User: The target is the C-terminal region of an AefR-like transcriptional repressor from Methylobacterium.

Target sequence: MLDKLSRFLLACSQDPGSATLTHYIVAQALQFPNLARLAYEEGWLGGVRAVAPLLEVMAARGQIAVDDVEIAADLFLNLVPGRSSKQALYGIQGDPEAQEKRCRAAVALFLAGVRPQRQGRPRRAGVPSQAEPT

Starting binder: MSDLSDLSDLSPSALKAILHVAGGPHGAVTLALDKPRPPEDIEAAKIAREDPEKAAKAVLEEFRKQ

Here is the predicted structure of the unmutated complex.
């Protein structure tokens, strides 16, 4: 589920054609405000809005616990590609094993941060925690 | 002979598909999770990955008119 999405994000971050196109568009975007706005809305916010419903379903199923699914989606989409996206923008070929290790670590960190609390008496709550009335 | 005019007929959805490719992983997720796309948009995204300079020139031409 998130593992499959993370592998997709990593592979996309390693696409040299995509990185080259990003480079060309960003270099010009600041001089063309309408291009900048559209590129940001489509190329960045679009991804957040596409992932957020997936996280909302997971939250509704009790698989994750988040206060704001859009923020969680934004964090996930930034965390998983991470350094690999920067390497691609600079035209630097990263070590595939290191890229995979960072991707796995990013997913593990995200999942730890959004893990639901058991119903009961949690010590540190990331989500509402409540004891059932007896 | 052929310049940016080869791609000057970009539909709004094809333009957005190119900008999805230009968004890296964020944009790629949009492409993958959106509803089925017209063949034109699929082709535009393919060109953007295979010939990013051509795609970039086409996008910039759309905004130079403004």
């Amino acid at each position: 589920m998130l593992d499959k999405l993370s592998r997709f994000l990593l592979a996309c971050s390693q696409d040299p054609g995509s990185a080259t196109l990003t480079h060309y568009i960003v270099a010009q975007a600041l001089q063309f405000p309408n291009l900048a706005r559209l590129a940001y809305e489509e190329g960045w916010l679009g991804g957040v809005r596409a992932v957020a419903p997936l996280l909302e379903v997971m939250a509704a199923r009790g698989q994750i616990a988040v206060d704001d699914v859009e923020i969680a989606a934004d964090l996930f989409l930034n965390l998983v590609p991470g350094r690999s996206s920067k390497q691609a923008l600079y035209g630097i070929q990263g070590d595939p094993e290191a890229q995979e290790k960072r991707c796995r670590a990013a997913v593990a960190l995200f999942l730890a941060g959004v893990r639901p609390q058991r119903q009961g008496r949690p010590r540190r709550a990331g989500v509402p925690s409540q004891a059932e009335p007896t | 002979m052929s310049d940016l005019s080869d791609l000057s007929d970009l539909s709004p959805s094809a333009l957005k598909a190119i900008l999805h490719v230009a968004g890296g992983p964020h944009g790629a997720v949009t492409l993958a999770l959106d509803k089925p796309r017209p063949p034109e948009d699929i082709e535009a995204a393919k060109i953007a990955r295979e010939d990013p300079e051509k795609a970039a020139k086409a996008v910039l031409e759309e905004f130079r008119k403004q």

Reply: Every structure and outcome here is a computed view of the interface, not a laboratory measurement.

User: Report the expected binding outcome of the binder mutations L33K and E53P relative to the starting design, our reference.

Reply: Likely comparable, so the reference stays. Lys33 still rests on the target's Ala50, and Pro53 on its Tyr24, suggesting that neither contact needs the original side chain. Contacts lost elsewhere carry no evident cost.

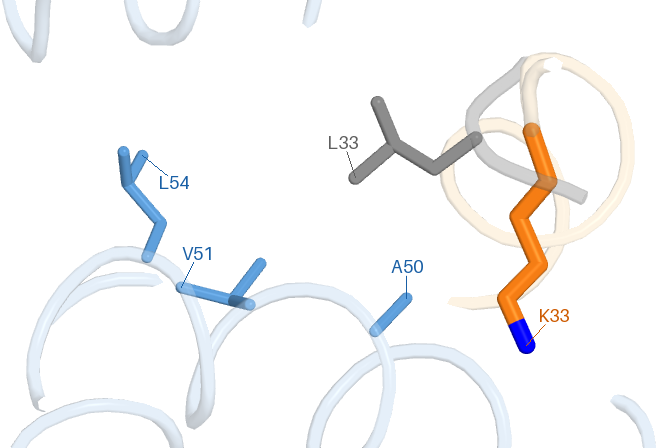
L33K near the target's Ala50, Val51 and Leu54, with the old side chain gray, the new one orange and target residues blue. Dashes in these pictures mark polar contacts in a single prediction; the discussion ignores those that don't recur across predictions.

User: Does the G24L, L33I candidate enhance binding?

Reply: No, it is predicted to reduce binding. Ile33 keeps the contact with the target's Ala50. Leu24 presses on the target's Thr22, which glycine only grazes, but the binder's Ala22 loses Ile25 and its His26 loses Asn78. The loop may need glycine's flexibility.

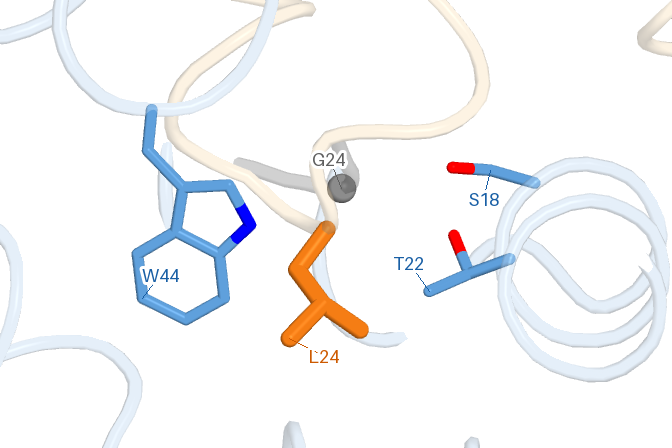
G24L beside the target's Ser18, Thr22 and Trp44.

User: Might V21Y, R49Q and Q66N make this a weaker binder?

Reply: Yes, far weaker by prediction. Tyr21 keeps valine's contacts with the target's Ser18 and Leu21, reaches Gly17 and hydrogen-bonds to Asp15. Positions 49 and 66 contribute little before or after. The added contacts don't explain the decline.

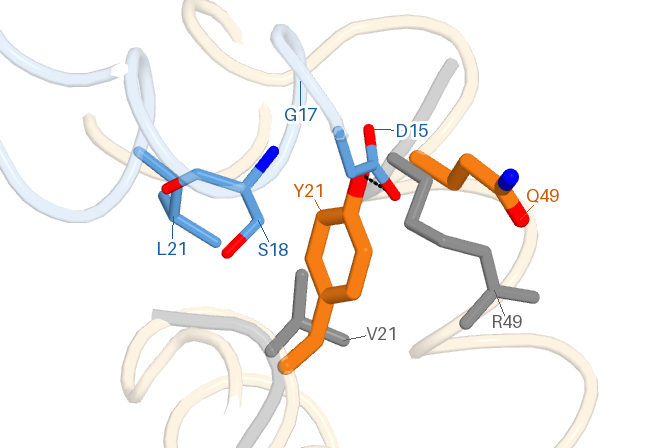
V21Y and R49Q with the target's Asp15, Gly17, Ser18 and Leu21.

User: Report the expected outcome of L19F, G23S and R49M.

Reply: Likely severely impaired, with no reliable bound arrangement. In the reference, Leu19 lies against the target's Leu38 and Ala39, while Gly23 skims Thr22 and Gly43. Larger side chains may crowd these spots, though R49M could also contribute.

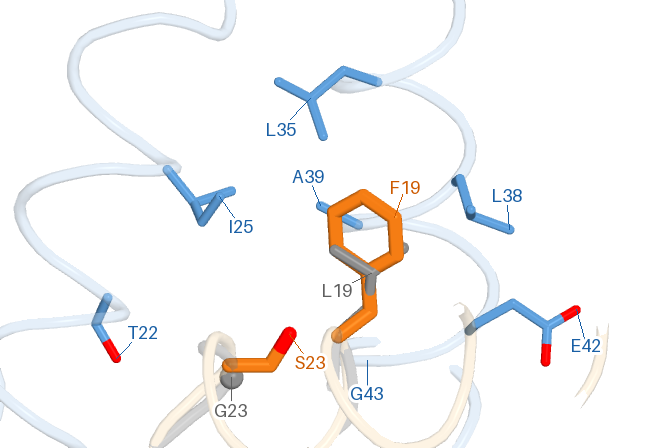
L19F and G23S near the target's Thr22, Leu38, Ala39 and Gly43.

User: Do A28K, L60Y and R64S enhance binding?

Reply: No, predicted binding falls. Lys28 gains a salt bridge to the target's Asp15 but gives up alanine's contact with Phe8. Tyr60 keeps leucine's partners, Gln28 and Phe32, while the short Ser64 hardly reaches Phe32. Lost aromatic contact may outweigh the new charge pair.

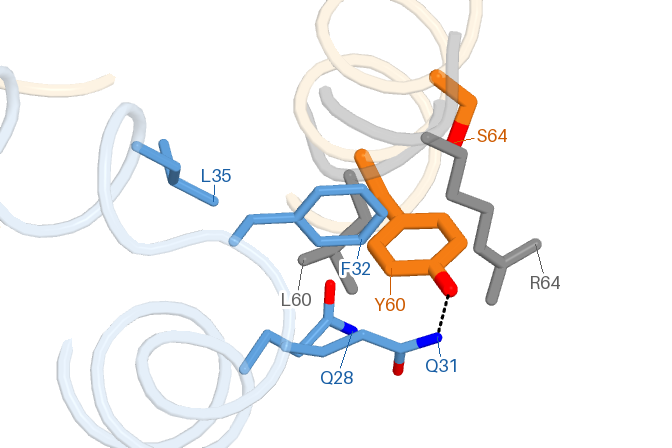
L60Y and R64S around the target's Gln28, Phe32 and Leu35.

User: Would V21N with A48E weaken binding?

Reply: Yes, greatly, according to the prediction, which cannot place the binder with confidence. Val21 normally sits against the target's Ser18 and Leu21, and Ala48 lies close to Gly17 and Leu21. Polar or charged replacements may be unwelcome beside that leucine.

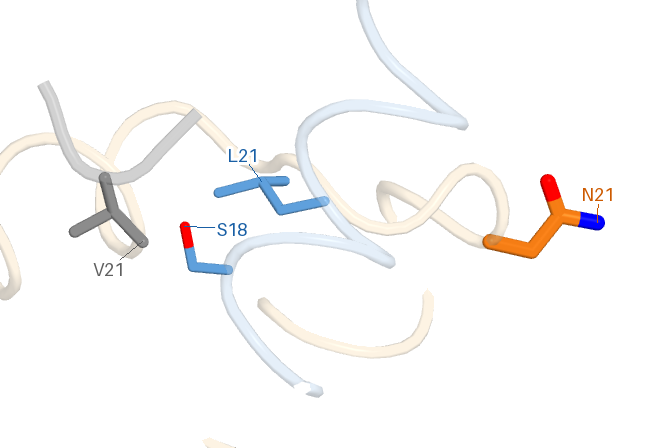
V21N, laid onto the reference's pose, with the target's Ser18 and Leu21.

User: What is the expected outcome of P52G with Q66M?

Reply: Likely much impaired, with no dependable pose. The reference's Pro52 fits against the target's Gly17, Thr20 and Leu21, whereas Gln66 only brushes Asn34. Removing the rigid, nonpolar ring is the likelier cause.

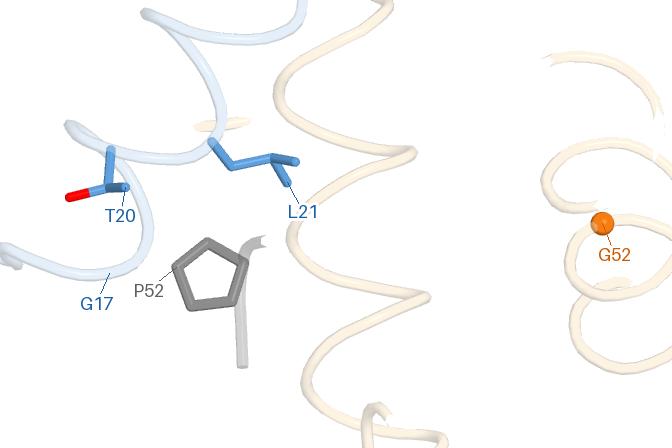
P52G, overlaid on the reference's pose, by the target's Gly17, Thr20 and Leu21.

User: Does the H20R, T30V candidate enhance binding?

Reply: Yes, it is predicted to, and it becomes the reference. Arg20 replaces histidine's hydrogen bond to the target's Glu42 with a salt bridge, as the binder's Lys16 loses its own. Val30 gives up threonine's hydrogen bonds to the backbone of the target's Gly46 and Gly47 but stays against Gly46. The binder's Val29 shifts from Phe8 toward Gly47 and Val51, and its Leu19 gains Leu35. Better charge pairing, closer nonpolar packing or both could be responsible.

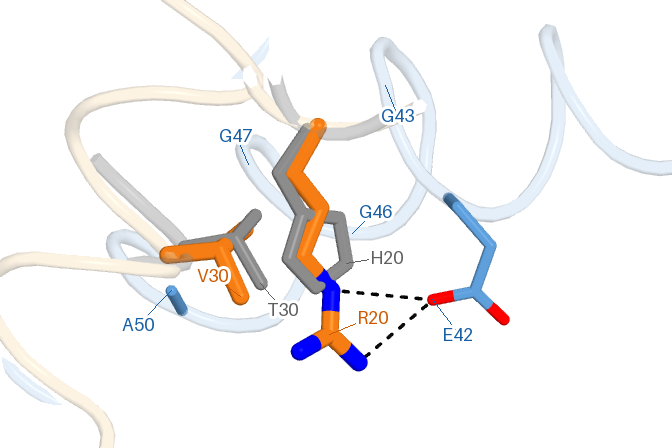
T30V and H20R with the target's Glu42, Gly46 and Gly47.

User: Could you tell me whether R49N, F63I and R64W weaken binding?

Reply: Yes, a weaker binder is predicted. Asn49 loosens arginine's contact with the target's Asp15. Ile63 keeps Leu35 but trades Asn34 for Phe32, and Trp64 finds no stable partner where arginine lies against Phe32. Any of these could matter.

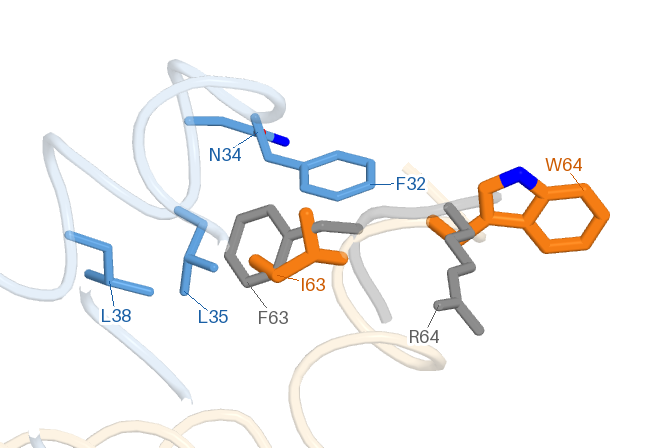
F63I and R64W near the target's Phe32, Asn34 and Leu35.

User: Report the expected outcome of L19A, V21F and F63I.

Reply: Likely heavily impaired, and no convincing complex emerges. Alanine cannot fill Leu19's place among the target's Ile25, Leu35, Leu38 and Ala39, and phenylalanine may overfill Val21's place by Ser18. F63I also alters a contacting residue, so the cause is unresolved.

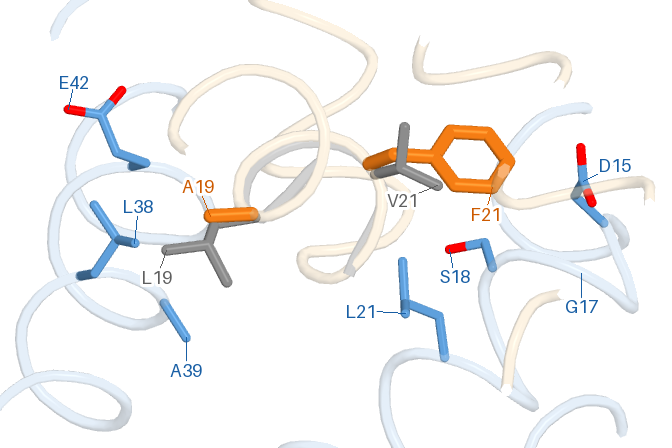
L19A and V21F with the target's Ser18, Leu21, Leu38 and Ala39.

User: Do L19H, A22V and A56F enhance binding?

Reply: No, predicted binding drops sharply, leaving the pose uncertain. Histidine brings polarity to Leu19's hydrophobic site. Valine adds bulk where Ala22 meets the target's Leu21, Thr22 and Ile25, as does phenylalanine where Ala56 meets Tyr24. Their effects can't be separated here.

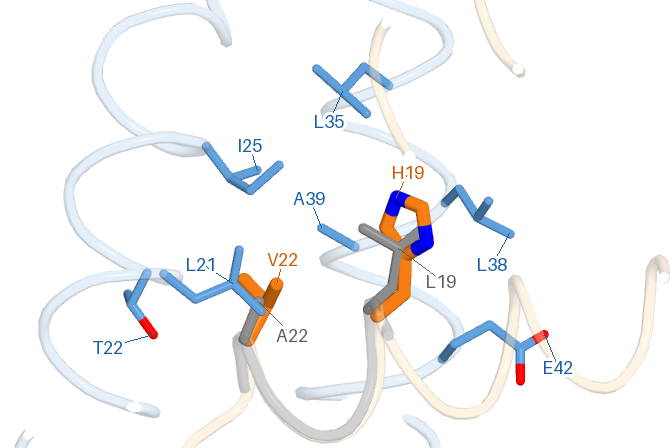
L19H and A22V among the target's Leu21, Thr22, Ile25, Leu38 and Ala39.

User: I wonder whether A48N with F63L makes a weaker binder.

Reply: Yes, much weaker in the prediction, with no trustworthy placement. Leucine may cover the target's Asn34 and Leu35 less well than Phe63 does. Alternatively, asparagine may disturb the binder's third helix, where Ala48 scarcely meets the target.

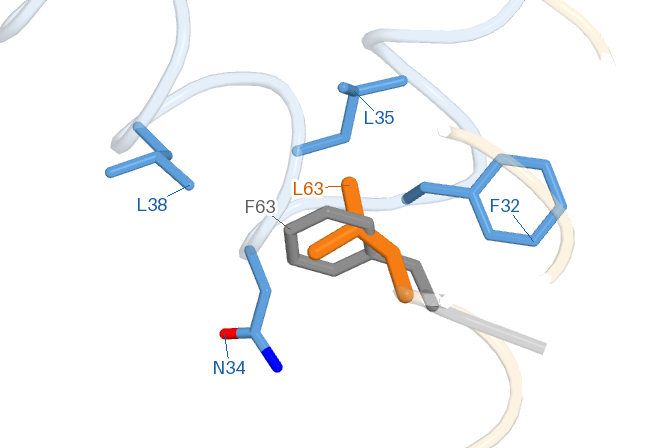
F63L beside the target's Phe32, Asn34, Leu35 and Leu38.

User: Report the expected outcome of K16R, K35P and A56F.

Reply: Likely improved, making this the new reference. Ala56 reaches only the target's Tyr24, but Phe56 spreads across Tyr24, Ile25 and Gln28. Arg16 stays against the target's Glu42, and position 35 remains off the interface. The ring's wider coverage plausibly outweighs losses elsewhere, including the binder's Gly27 backbone hydrogen bond to Gly43, though A56F isn't tested alone. This also suggests that the earlier candidate containing it suffers from L19H or A22V.

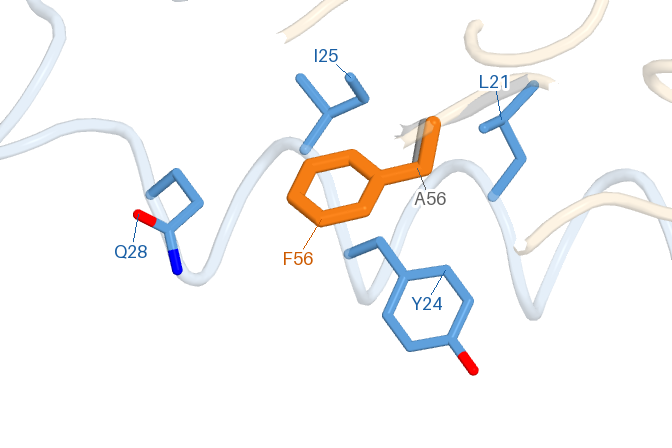
A56F against the target's Tyr24, Ile25 and Gln28.

User: Does L15F with P25L enhance binding?

Reply: No, a large reduction is predicted. Phe15 keeps leucine's contact with the target's Leu38. Pro25 nestles among the target's Leu9, Cys12, Ser13 and Pro81, whereas Leu25 retains only Cys12 and Pro81. Proline's compact ring probably suits this hollow better.

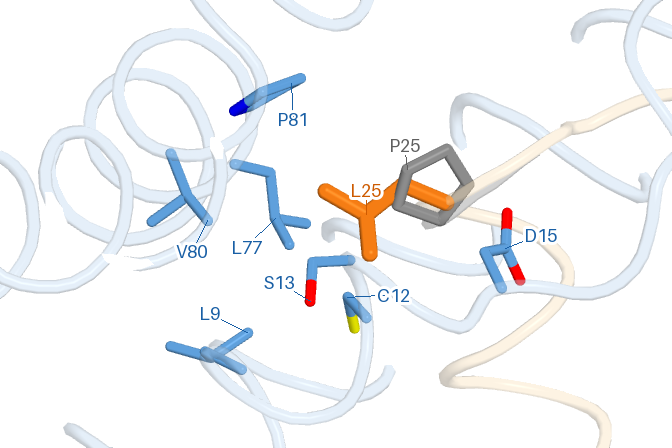
P25L among the target's Leu9, Cys12, Ser13 and Pro81.

User: Would E62K and R64K make a weaker binder?

Reply: Not weaker, just equivalent by prediction, so the reference holds. Position 62 makes no lasting target contact either way. Lys64 lies on the target's Phe32 as arginine does, suggesting that either long side chain serves.

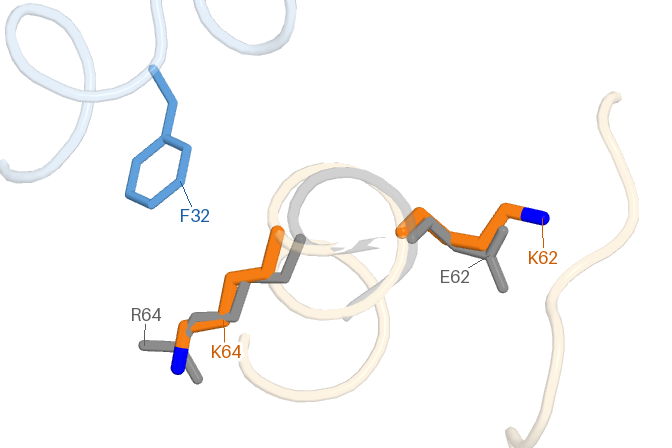
R64K and E62K with the target's Phe32.

User: What is the expected outcome of A48F with F63V?

Reply: Likely greatly impaired. Phe48 finds no steady partner. Val63 still meets the target's Asn34 and Leu35 and adds Leu38, but the binder's Leu15, Val59 and Arg64 lose their contacts with Leu38, Leu35 and Phe32, respectively. This hydrophobic cluster seems to loosen, and a new salt bridge from the binder's Arg49 to Asp15 doesn't compensate.

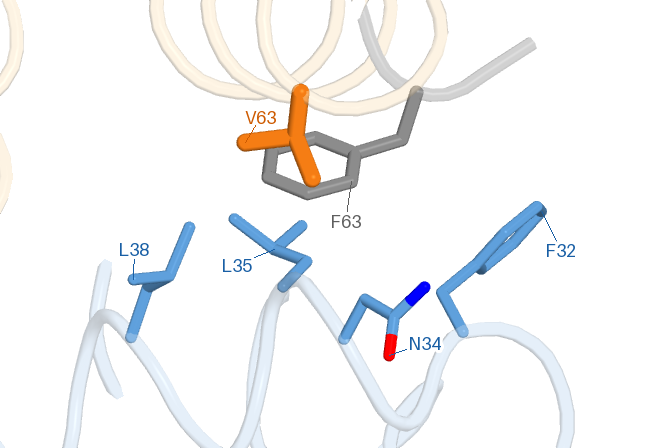
F63V near the target's Phe32, Asn34, Leu35 and Leu38.

User: Does G27L with L60M enhance binding?

Reply: No, binding is expected to weaken. Met60 extends leucine's contact with the target's Phe32 to Gln28 and Leu35. Leu27 grazes Ser18 where glycine grazes Gly43, and the binder's Pro25 loses Cys12 while gaining Ser85. Bulk at 27 may shift the second helix, but the contacts leave this unsettled.

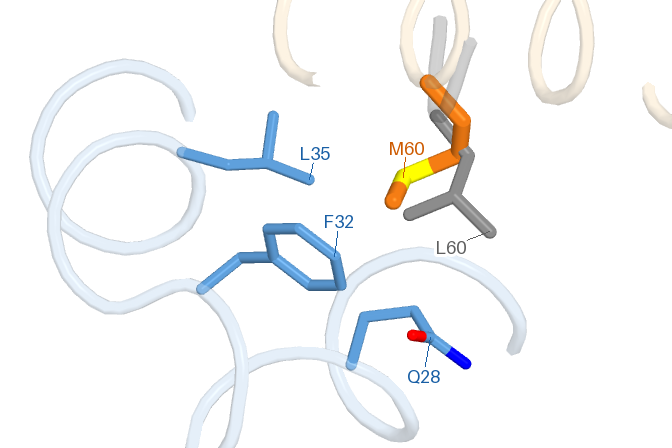
L60M with the target's Gln28, Phe32 and Leu35.

User: Might L33V and F63M weaken binding?

Reply: No, predicted binding is about the same, and the reference is kept. Val33 nearly lets go of the target's Ala50, apparently a minor contact. Met63 preserves phenylalanine's contacts with Asn34 and Leu35, perhaps because its long, flexible chain can cover similar ground.

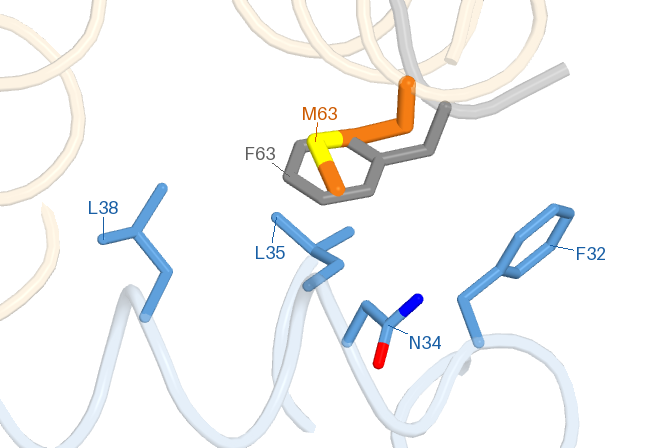
F63M beside the target's Phe32, Asn34 and Leu35.

User: Report the expected outcome of L19M, P52A and L60F.

Reply: Likely severely impaired, with no credible bound pose. The mutations disturb Leu19 on the target's Leu38 and Ala39, Pro52 on Gly17, Thr20 and Leu21, and Leu60 on Phe32. All the replacements are nonpolar, so shape may matter as much as hydrophobicity.

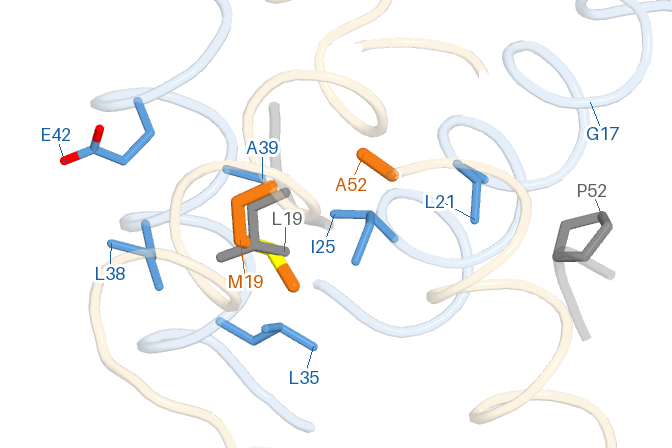
L19M and P52A with the target's Gly17, Leu21, Leu38 and Ala39.

User: Which design comes out best, and what does this target want?

Reply: The best carries K16R, H20R, T30V, K35P and A56F. It is predicted to bind far better than the start, with a confidently modelled interface.

Final binder: MSDLSDLSDLSPSALRAILRVAGGPHGAVVLALDPPRPPEDIEAAKIAREDPEKAFKAVLEEFRKQ

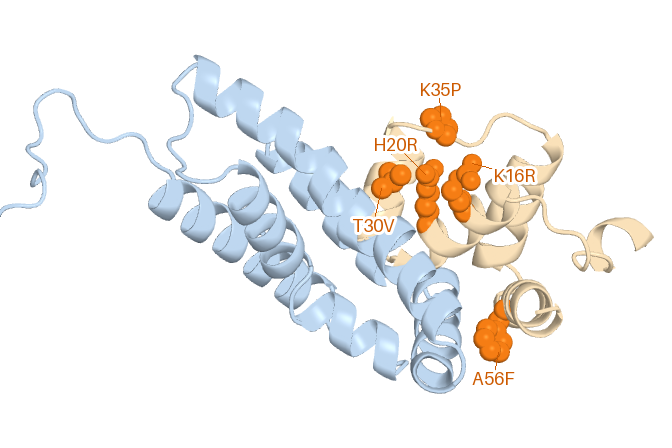
The final complex, with the target pale blue, the binder pale orange and side chains that differ from the start as orange spheres.

The predictions favor a closely fitted, mostly nonpolar interface, although mutations always come in groups, so individual preferences are inferred. On the binder's first helix, they favor Leu19 against the target's Leu38 and Ala39, small Val21 and Ala22 by its Ser18, Leu21 and Thr22, and arginines at 16 and 20 beside its Glu42. On the second, they favor Pro25 between the target's Leu9, Cys12, Ser13 and Pro81, His26 against Trp44 and Leu77, and compact nonpolar residues at 28 to 30 along Phe8, Val51 and Gly46.

On the fourth helix, they favor Pro52 against the target's Gly17, Thr20 and Leu21, and an aromatic ring at 56 across Tyr24, Ile25 and Gln28. The target's patch of Phe32, Asn34 and Leu35 suits Val59, Leu60, phenylalanine or methionine at 63, and arginine or lysine at 64. Binder positions 33, 53 and 62 appear more forgiving.

The predictions disfavor candidates that replace the binder's Leu19, Val21, Pro25, Ala48 or Pro52, enlarge its glycines at 23, 24 or 27, or put a branched aliphatic side chain at 63. An added hydrogen bond or salt bridge does not by itself signal better predicted binding.